The target was a tryptophan synthase alpha chain from the Parcubacteria group, possibly a single domain of it: MNQIELQCQKIKQEKRLGIMSHVVVGYPNLEETQKIVLMMARFGVDFIELQIPFSDPVGDGPVIRDANTVALAQGVKVKDAFELVKKLKQTDKIQTPLFFMTYFNIPFSYGLEKFCADSAAIGISGLIIPDYNLDMESREHFDELCRKHNLILQRFAGLDSEANRLVAQAKDAGGFIYCFSRRGITGVRPDLDPNLDDYLGKLKNIFKQPLAVGFGISSGEQIQALKGRADIAIVGSAFLKSYNEGGLSGVEDKLKELVSARDQS

The starting binder was a nanobody of 117 residues: QVQLVESGGGLVQSGDSLRLSCTASGRGIVLLFMGWYRQAPGKRRELVADIDMSGGIDYADSVKGRFTISRDNTKDTVYLQMNSLKPEDTAVYYCNALVFRGGQEYWGKGTQVTVSS

The predicted pose of the binder on its target:
Amino acid sequence: MNQIELQCQKIKQEKRLGIMSHVVVGYPNLEETQKIVLMMARFGVDFIELQIPFSDPVGDGPVIRDANTVALAQGVKVKDAFELVKKLKQTDKIQTPLFFMTYFNIPFSYGLEKFCADSAAIGISGLIIPDYNLDMESREHFDELCRKHNLILQRFAGLDSEANRLVAQAKDAGGFIYCFSRRGITGVRPDLDPNLDDYLGKLKNIFKQPLAVGFGISSGEQIQALKGRADIAIVGSAFLKSYNEGGLSGVEDKLKELVSARDQS
Amino acid sequence: QVQLVESGGGLVQSGDSLRLSCTASGRGIVLLFMGWYRQAPGKRRELVADIDMSGGIDYADSVKGRFTISRDNTKDTVYLQMNSLKPEDTAVYYCNALVFRGGQEYWGKGTQVTVSS
């Protein structure tokens, strides 16, 4: 059984909100990245996405873009991300399910099947490739290759997506569904969005997988507001921002805030 | 850096049609939303229409049935077909795009649409 699906089952059985966190491999350097991931695992973050730095950082927001730039300036390569995960899973023995996150050109240039096989071999359980849509599947067969190697290729669902596209996203889907909405993504407070519950209710009629909501989650209050509504909170740049403001201590304080909010009744 | 370039604005008569287009430039862009906002003199900028990367569309009530948004992902271009234009549609129309990570928004410089009675 894929570790992401096992973790989704555990979260459901425990009747609580899950948390997914994000790091950029090599920001501010590889050693610090390892320390941040180990801290996230120790605090009980439910999923961690490790972003492989992308050489063309256009399209990322400024916090994540700057982190990619720093990592690339240090010469971080795809192989360094693989070695980091191998160390985390085999030496440090973390149990937290791990995603690689990157843009499609990285796995394409690496070789798609080789990328899947090598990722699975070092302990990656899923891939988040936001510029790969399932319209490309008839040519690239990337989702099929991920399934062959017991990797989950992350599914996305938007507010008011066409029904046929939602059904296509549900086909062969594993793990959870990465939900997006302009208002919930651009920093409108989720507890103040009158459409959020209706949006999630419609998606629950289509998807049996847990629903994850991200973008703009940065506080314990936002975690509390999502309890009983979303299944997983995706925390994007908040940990990078906390590192920029206070180093490892800043990350630790943010982890305490968010995990405490998740665990409060 | 993502750059948004609008075209298609102008001066027209009530009842006329216009088609706006906006092209996003940049490599490696993942645009969750592309769309149109407008700002009339003395008013706040308001959503006209947007379309997400999965084809989900949202329209302002004031334009439903008259305006149609569409998106060509192969060209990173969004179109706004504006039919049955009214003087109340007079505004600067801004292209907007929201990228995947970090909540970054990009705005075009805007194109003037003026509808005379």

The site took in the target's strand residues, including E49, M101, F156, Y178 and F180, the loops and short helices from F54 to R65, and stretches around P130, D160 to Q169, and S181 to G184. Numbering runs sequentially along each chain, with no antibody scheme. Every structure and outcome here was computed, with effects on binding inferred from scoring the modelled interfaces, and nothing was measured.

The starting nanobody, which had no reliably predicted position on the target, served as the current lead at the outset. Every replacement below was made in the nanobody.

Trial 1 changed F to W at position 33 in CDR1, along with R to F at 101 and Q to W at 104 in CDR3. It ranked worse than the current lead and was dropped. The replacements added aromatic bulk and removed a positive charge, but neither version docked convincingly, so no contacts explained the result.

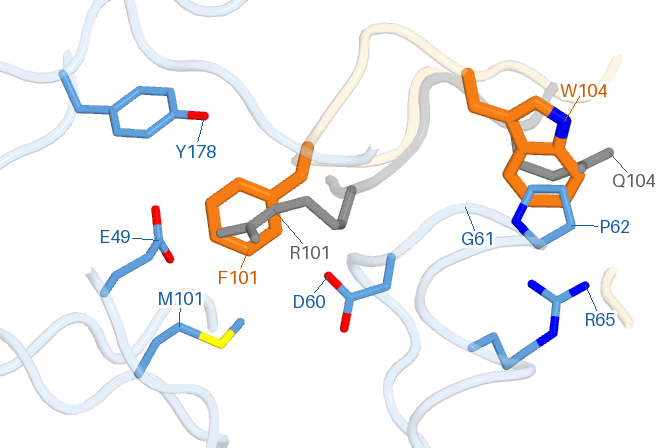
R to F at 101 and Q to W at 104 near target E49, D60 and Y178, with old side chains gray, new ones orange and target residues blue. Throughout, dashed lines are the polar contacts of just the one model drawn; the text goes by what most predictions agree on, which may be fewer bonds.

Trial 2 combined R to L at position 27 in CDR1 with G to R at 56 and I to V at 57 in CDR2. The predicted effect was negative. An arginine had in effect moved from one loop to another, and the binder's placement stayed uncertain.

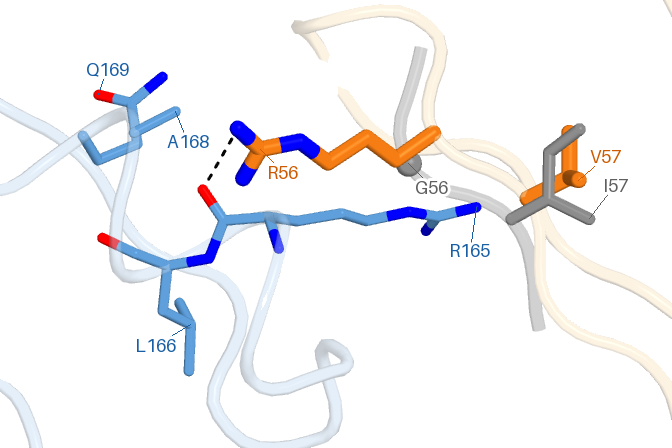
G to R at 56 and I to V at 57 near target R165, L166 and Q169, with the old binder laid onto the new pose.

Trial 3 made V to I at position 30 in CDR1, and S to Q at 54 and G to V at 55 in CDR2. Predicted binding was essentially unchanged, and the current lead stayed. This variant did settle into a pose. Its Q54 hydrogen-bonded to the backbone of target P130 and Y132 and lay against F156, while its V55 packed against target A157, R165 and L166. Binder I30 only grazed the surface. Plausible contacts alone did not earn a higher rank.

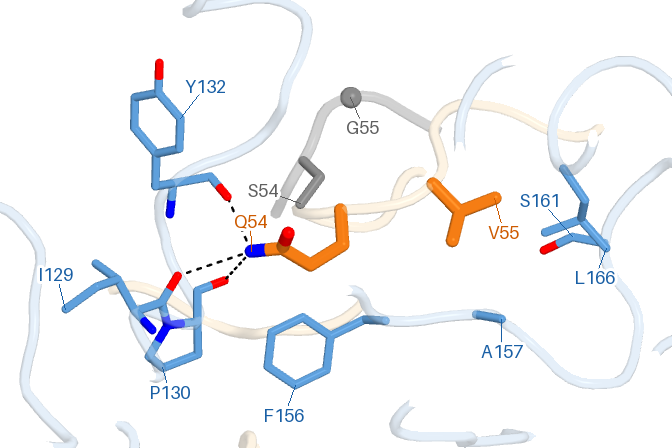
S to Q at 54 and G to V at 55 among target P130, Y132, F156 and L166, with the old binder laid onto the new pose.

Trial 4 introduced G to N at position 56, I to N at 57 and Q to N at 104. It was inferior by the score and was discarded. Asparagine can both donate and accept hydrogen bonds, but there was no dependable complex in which to look for partners.

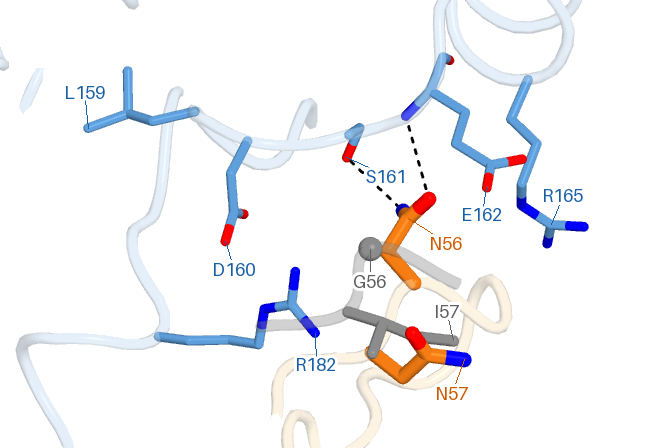
G to N at 56 and I to N at 57 beside target D160, S161, E162 and R165.

Trial 5 paired G to A at position 56 with E to Y at 105 in CDR3. The pair was expected to reduce affinity, and the binding mode remained unresolved. Glycine allows backbone turns that even alanine resists, which may have mattered at 56, although the other replacement could equally have been responsible.

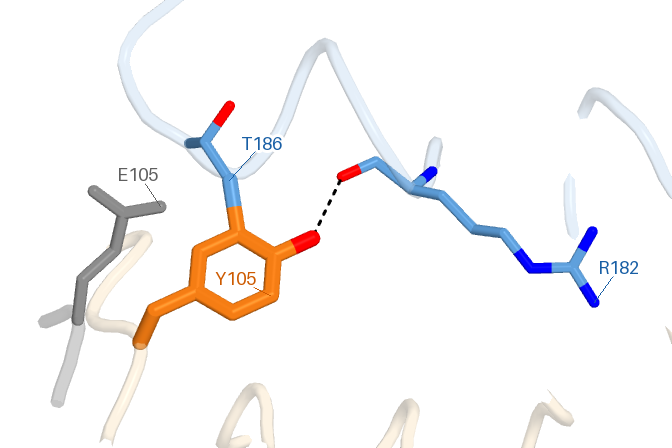
E to Y at 105 with target R182 and T186.

In trial 6 the replacements were R to H at position 27 and I to L at 29 in CDR1, with D to A at 52 in CDR2. The design ranked worse. Two charged side chains were gone, but without a credible pose the decline could not be traced to any interaction.

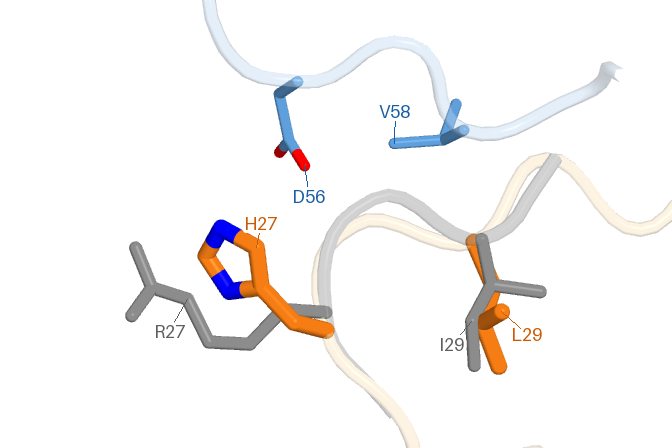
R to H at 27 and I to L at 29 near target D56 and V58, with the old binder laid onto the new pose.

Trial 7 tried D to N at position 52 and N to E at 96, shifting a negative charge from CDR2 to CDR3. Predicted binding was reduced. The model again gave no firm placement to explain why, and the starting sequence remained the current lead.

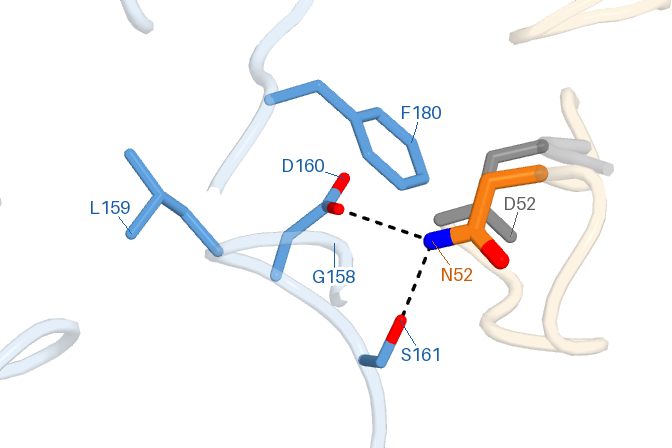
D to N at 52 near target D160, S161 and F180.

Trial 8 brought together F to Y at position 33, G to R at 56 and G to E at 102 in CDR3. Its predicted effect was negative, and it was set aside. Exchanging two glycines for long, charged residues might have restricted the loops, but no trustworthy pose supported that guess.

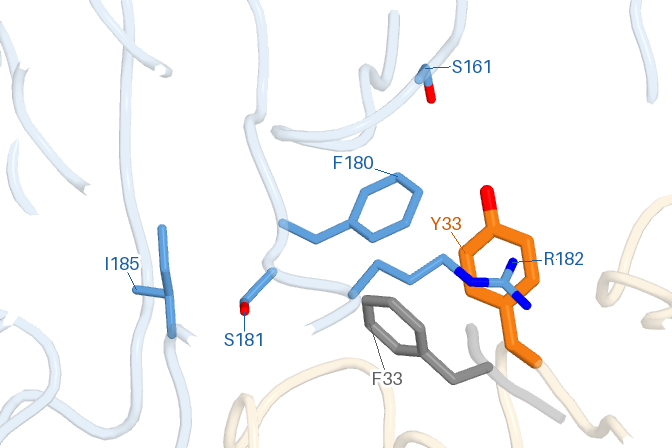
F to Y at 33 beside target F180, S181 and R182.

Trial 9 made F to Y at position 33, S to N at 54 and F to W at 100 in CDR3. It ranked better and became the current lead. A defined interface now appeared. Binder W100 nestled among target M101, I128, P130, F156 and Y178 and hydrogen-bonded to Y178. Tryptophan suits such a pocket, offering a broad nonpolar face and a ring NH for a polar partner.

Binder Y33 lay along target F180, S181 and R182 and hydrogen-bonded to the R182 backbone, which phenylalanine's side chain cannot do. Binder N54 rested on target L166 and hydrogen-bonded to Q169. No replacement could take sole credit, and Y33 had not been enough in the different company of trial 8.

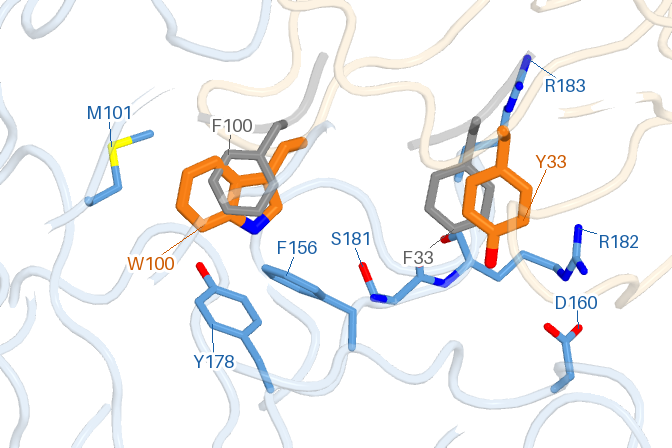
F to W at 100 and F to Y at 33 with target M101, F156, Y178, S181 and R182.

Trial 10 reversed one of these with Y to F at position 33, and added D to E at 52 and G to I at 102. It proved inferior by the score and was not kept. The pose became unreliable. Binder Y33 had lost its hydroxyl, and a longer side chain had displaced binder D52, which had hydrogen-bonded to target S161 and packed against F180 despite the like charge of nearby D160. Either could have upset the fit, as could the added bulk at 102, where glycine had made no lasting contact.

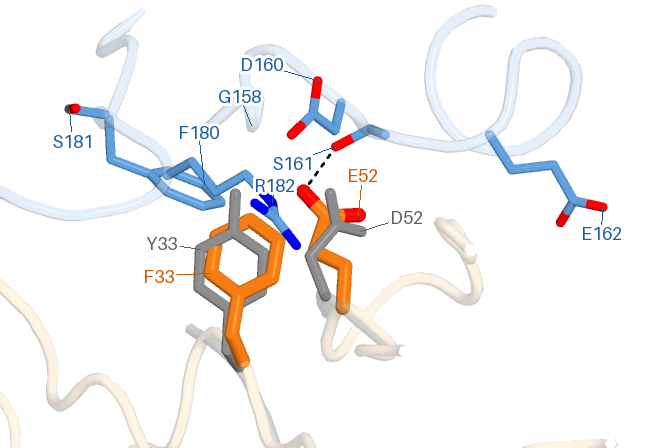
Y to F at 33 and D to E at 52 near target D160, S161, F180 and R182.

Trial 11 changed L to A at position 32 in CDR1, R to S at 101 and G to P at 102. The design ranked far worse, leaving the current lead in place. Binder R101 had formed salt bridges with target E49 and D60, hydrogen-bonded to H22 and Q51, and leaned on I64. Serine has neither the reach nor the charge for that acidic pocket, a likely reason the docking fell apart. However, alanine also shortened the side chain that had covered target F180, and proline may have distorted CDR3.

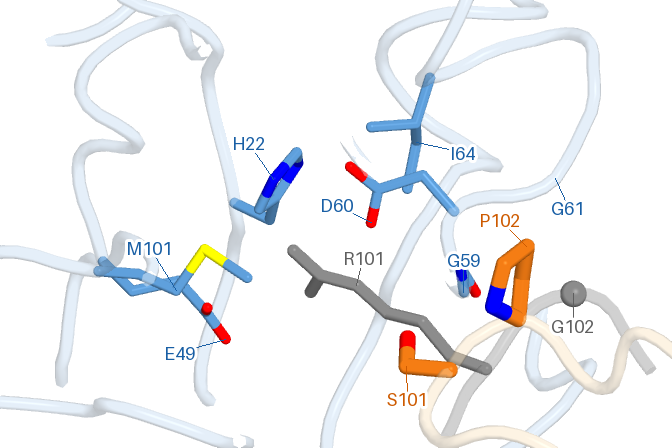
R to S at 101 and G to P at 102 with target H22, E49, D60 and I64.

Trial 12 paired L to F at position 31 in CDR1 with D to S at 50 in CDR2. Predicted binding improved, and both were carried forward in the current lead. The contacts did not readily explain this. Neither residue at 31 engaged the target consistently, and binder S50 only brushed target R182, where D50 had formed salt bridges with R182 and R183.

Elsewhere, binder N54 gained packing against target Q169, binder N96 lost its hydrogen bond to target R183, and binder D58 came close to the similarly charged target D160. Salt bridges must repay the cost of stripping water from their charges, so perhaps those at 50 had been worth little.

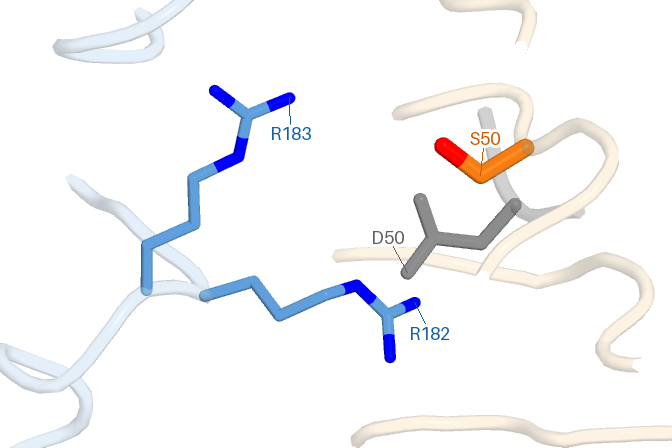
D to S at 50 beside target R182 and R183.

Trial 13 made I to L at position 29, I to T at 57 and G to M at 103 in CDR3. It ranked about level with the current lead and was not adopted. Binder L29 packed against target V58 as isoleucine had, position 57 still had no steady partner, and binder M103 made only a glancing contact with target G184.

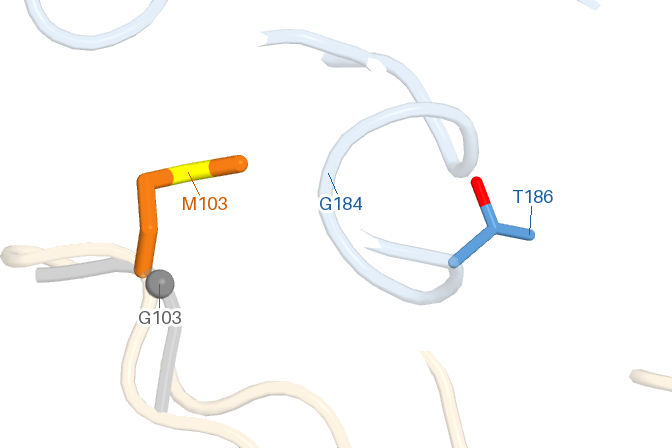
G to M at 103 near target G184 and T186.

Trial 14 repeated I to L at position 29 and G to M at 103, this time with D to T at 58 in CDR2. The combination was expected to enhance affinity and became the current lead. Binder L29 stayed on target V58, and binder M103 skimmed target R183 and G184. Neutral T58 lightly touched target R182 and removed the pairing of like charges with D160.

Comparison with trial 13 pointed to position 58, plausibly through relief of that repulsion, though the two variants also differed at 57. Farther away, binder V2 gained packing on target V58, and binder R27 met target F54 and hydrogen-bonded to S55.

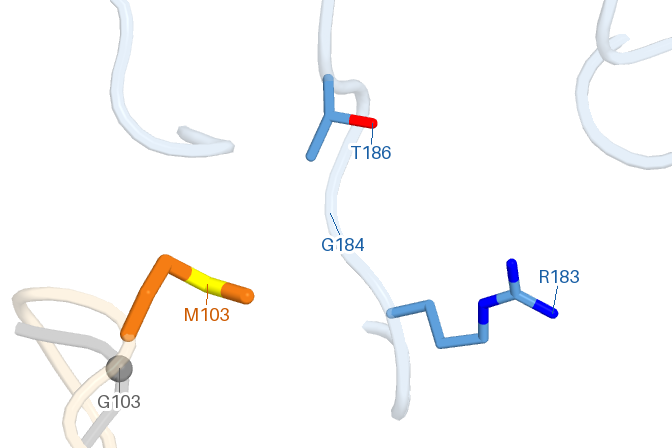
G to M at 103 with target R183, G184 and T186.

Trial 15 tested R to W at position 27 and M to I at 53 in CDR2. The predicted effect was negative, and neither was retained. Binder R27 had packed against target F54 and hydrogen-bonded to S55 and the V58 backbone, whereas W27 simply rested on target D56. The shorter, branched I53 kept target P130 and F180 but lost F156, which methionine had reached.

Binder V2 and V99 also let go of target V58, and binder G28 lost its backbone bond to target G59. New contacts from CDR3 to target H22, I128 and R183 apparently did not make up for the looser grip on this stretch.

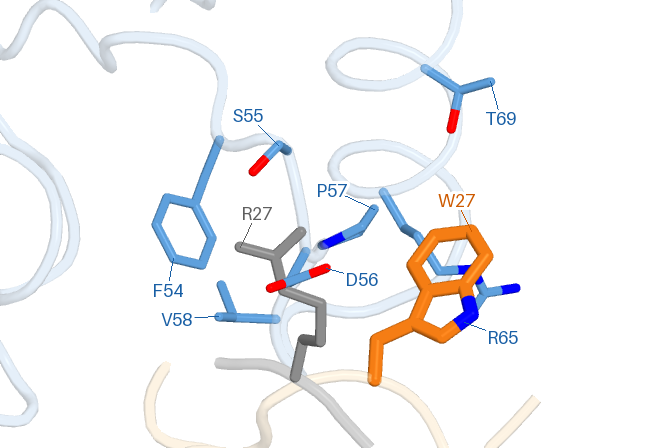
R to W at 27 near target F54, S55, D56 and V58.

The best design overall came from trial 14: QVQLVESGGGLVQSGDSLRLSCTASGRGLVFLYMGWYRQAPGKRRELVASIDMNGGITYADSVKGRFTISRDNTKDTVYLQMNSLKPEDTAVYYCNALVWRGMQEYWGKGTQVTVSS

It carried L29, F31, Y33, S50, N54, T58, W100 and M103 in place of the original residues. It ranked far better than the start, with moderate confidence in its predicted interface.

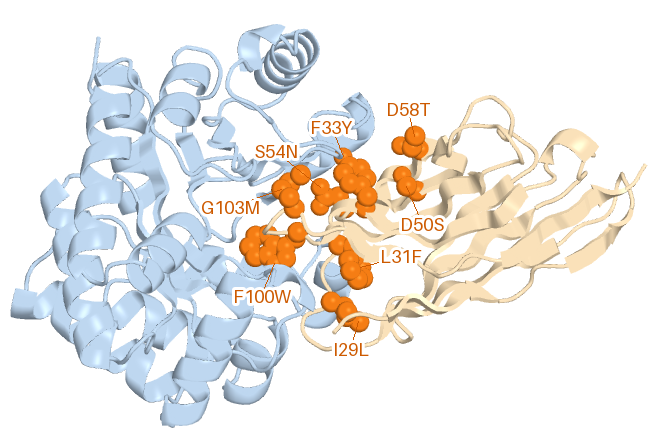
The whole final complex, with the target pale blue, the binder pale orange and side chains that differ from the start as orange spheres.

For this target, the predictions favored two neighboring anchors in CDR3. One was a large aromatic at binder position 100, where tryptophan filled the pocket of target M101, P130, F156 and Y178 and, in the final model, hydrogen-bonded to Y103 and the G59 backbone. The other was a long, positive arginine at 101, reaching target E49 and D60.

Around these, the models favored nonpolar L32 and flexible M53 against target F180, with M53 extending to F156. They placed binder Y33 along target F180 to R182 with a hydrogen bond to D160, and the short polar D52 and N54 by target S161 and Q169 respectively. Binder V2, L29 and V99 gathered on target V58, while binder R27 and G28 supplied hydrogen bonds along the same stretch. A small neutral residue was acceptable at 50, and a neutral one looked preferable at 58.

The predictions argued against an acid at binder position 58 near target D160, and against giving up R27, D52, R101 or the glycines at 56 and 102. Every variant that replaced one of those five ranked lower, though always with other replacements alongside, so their individual importance remained an inference.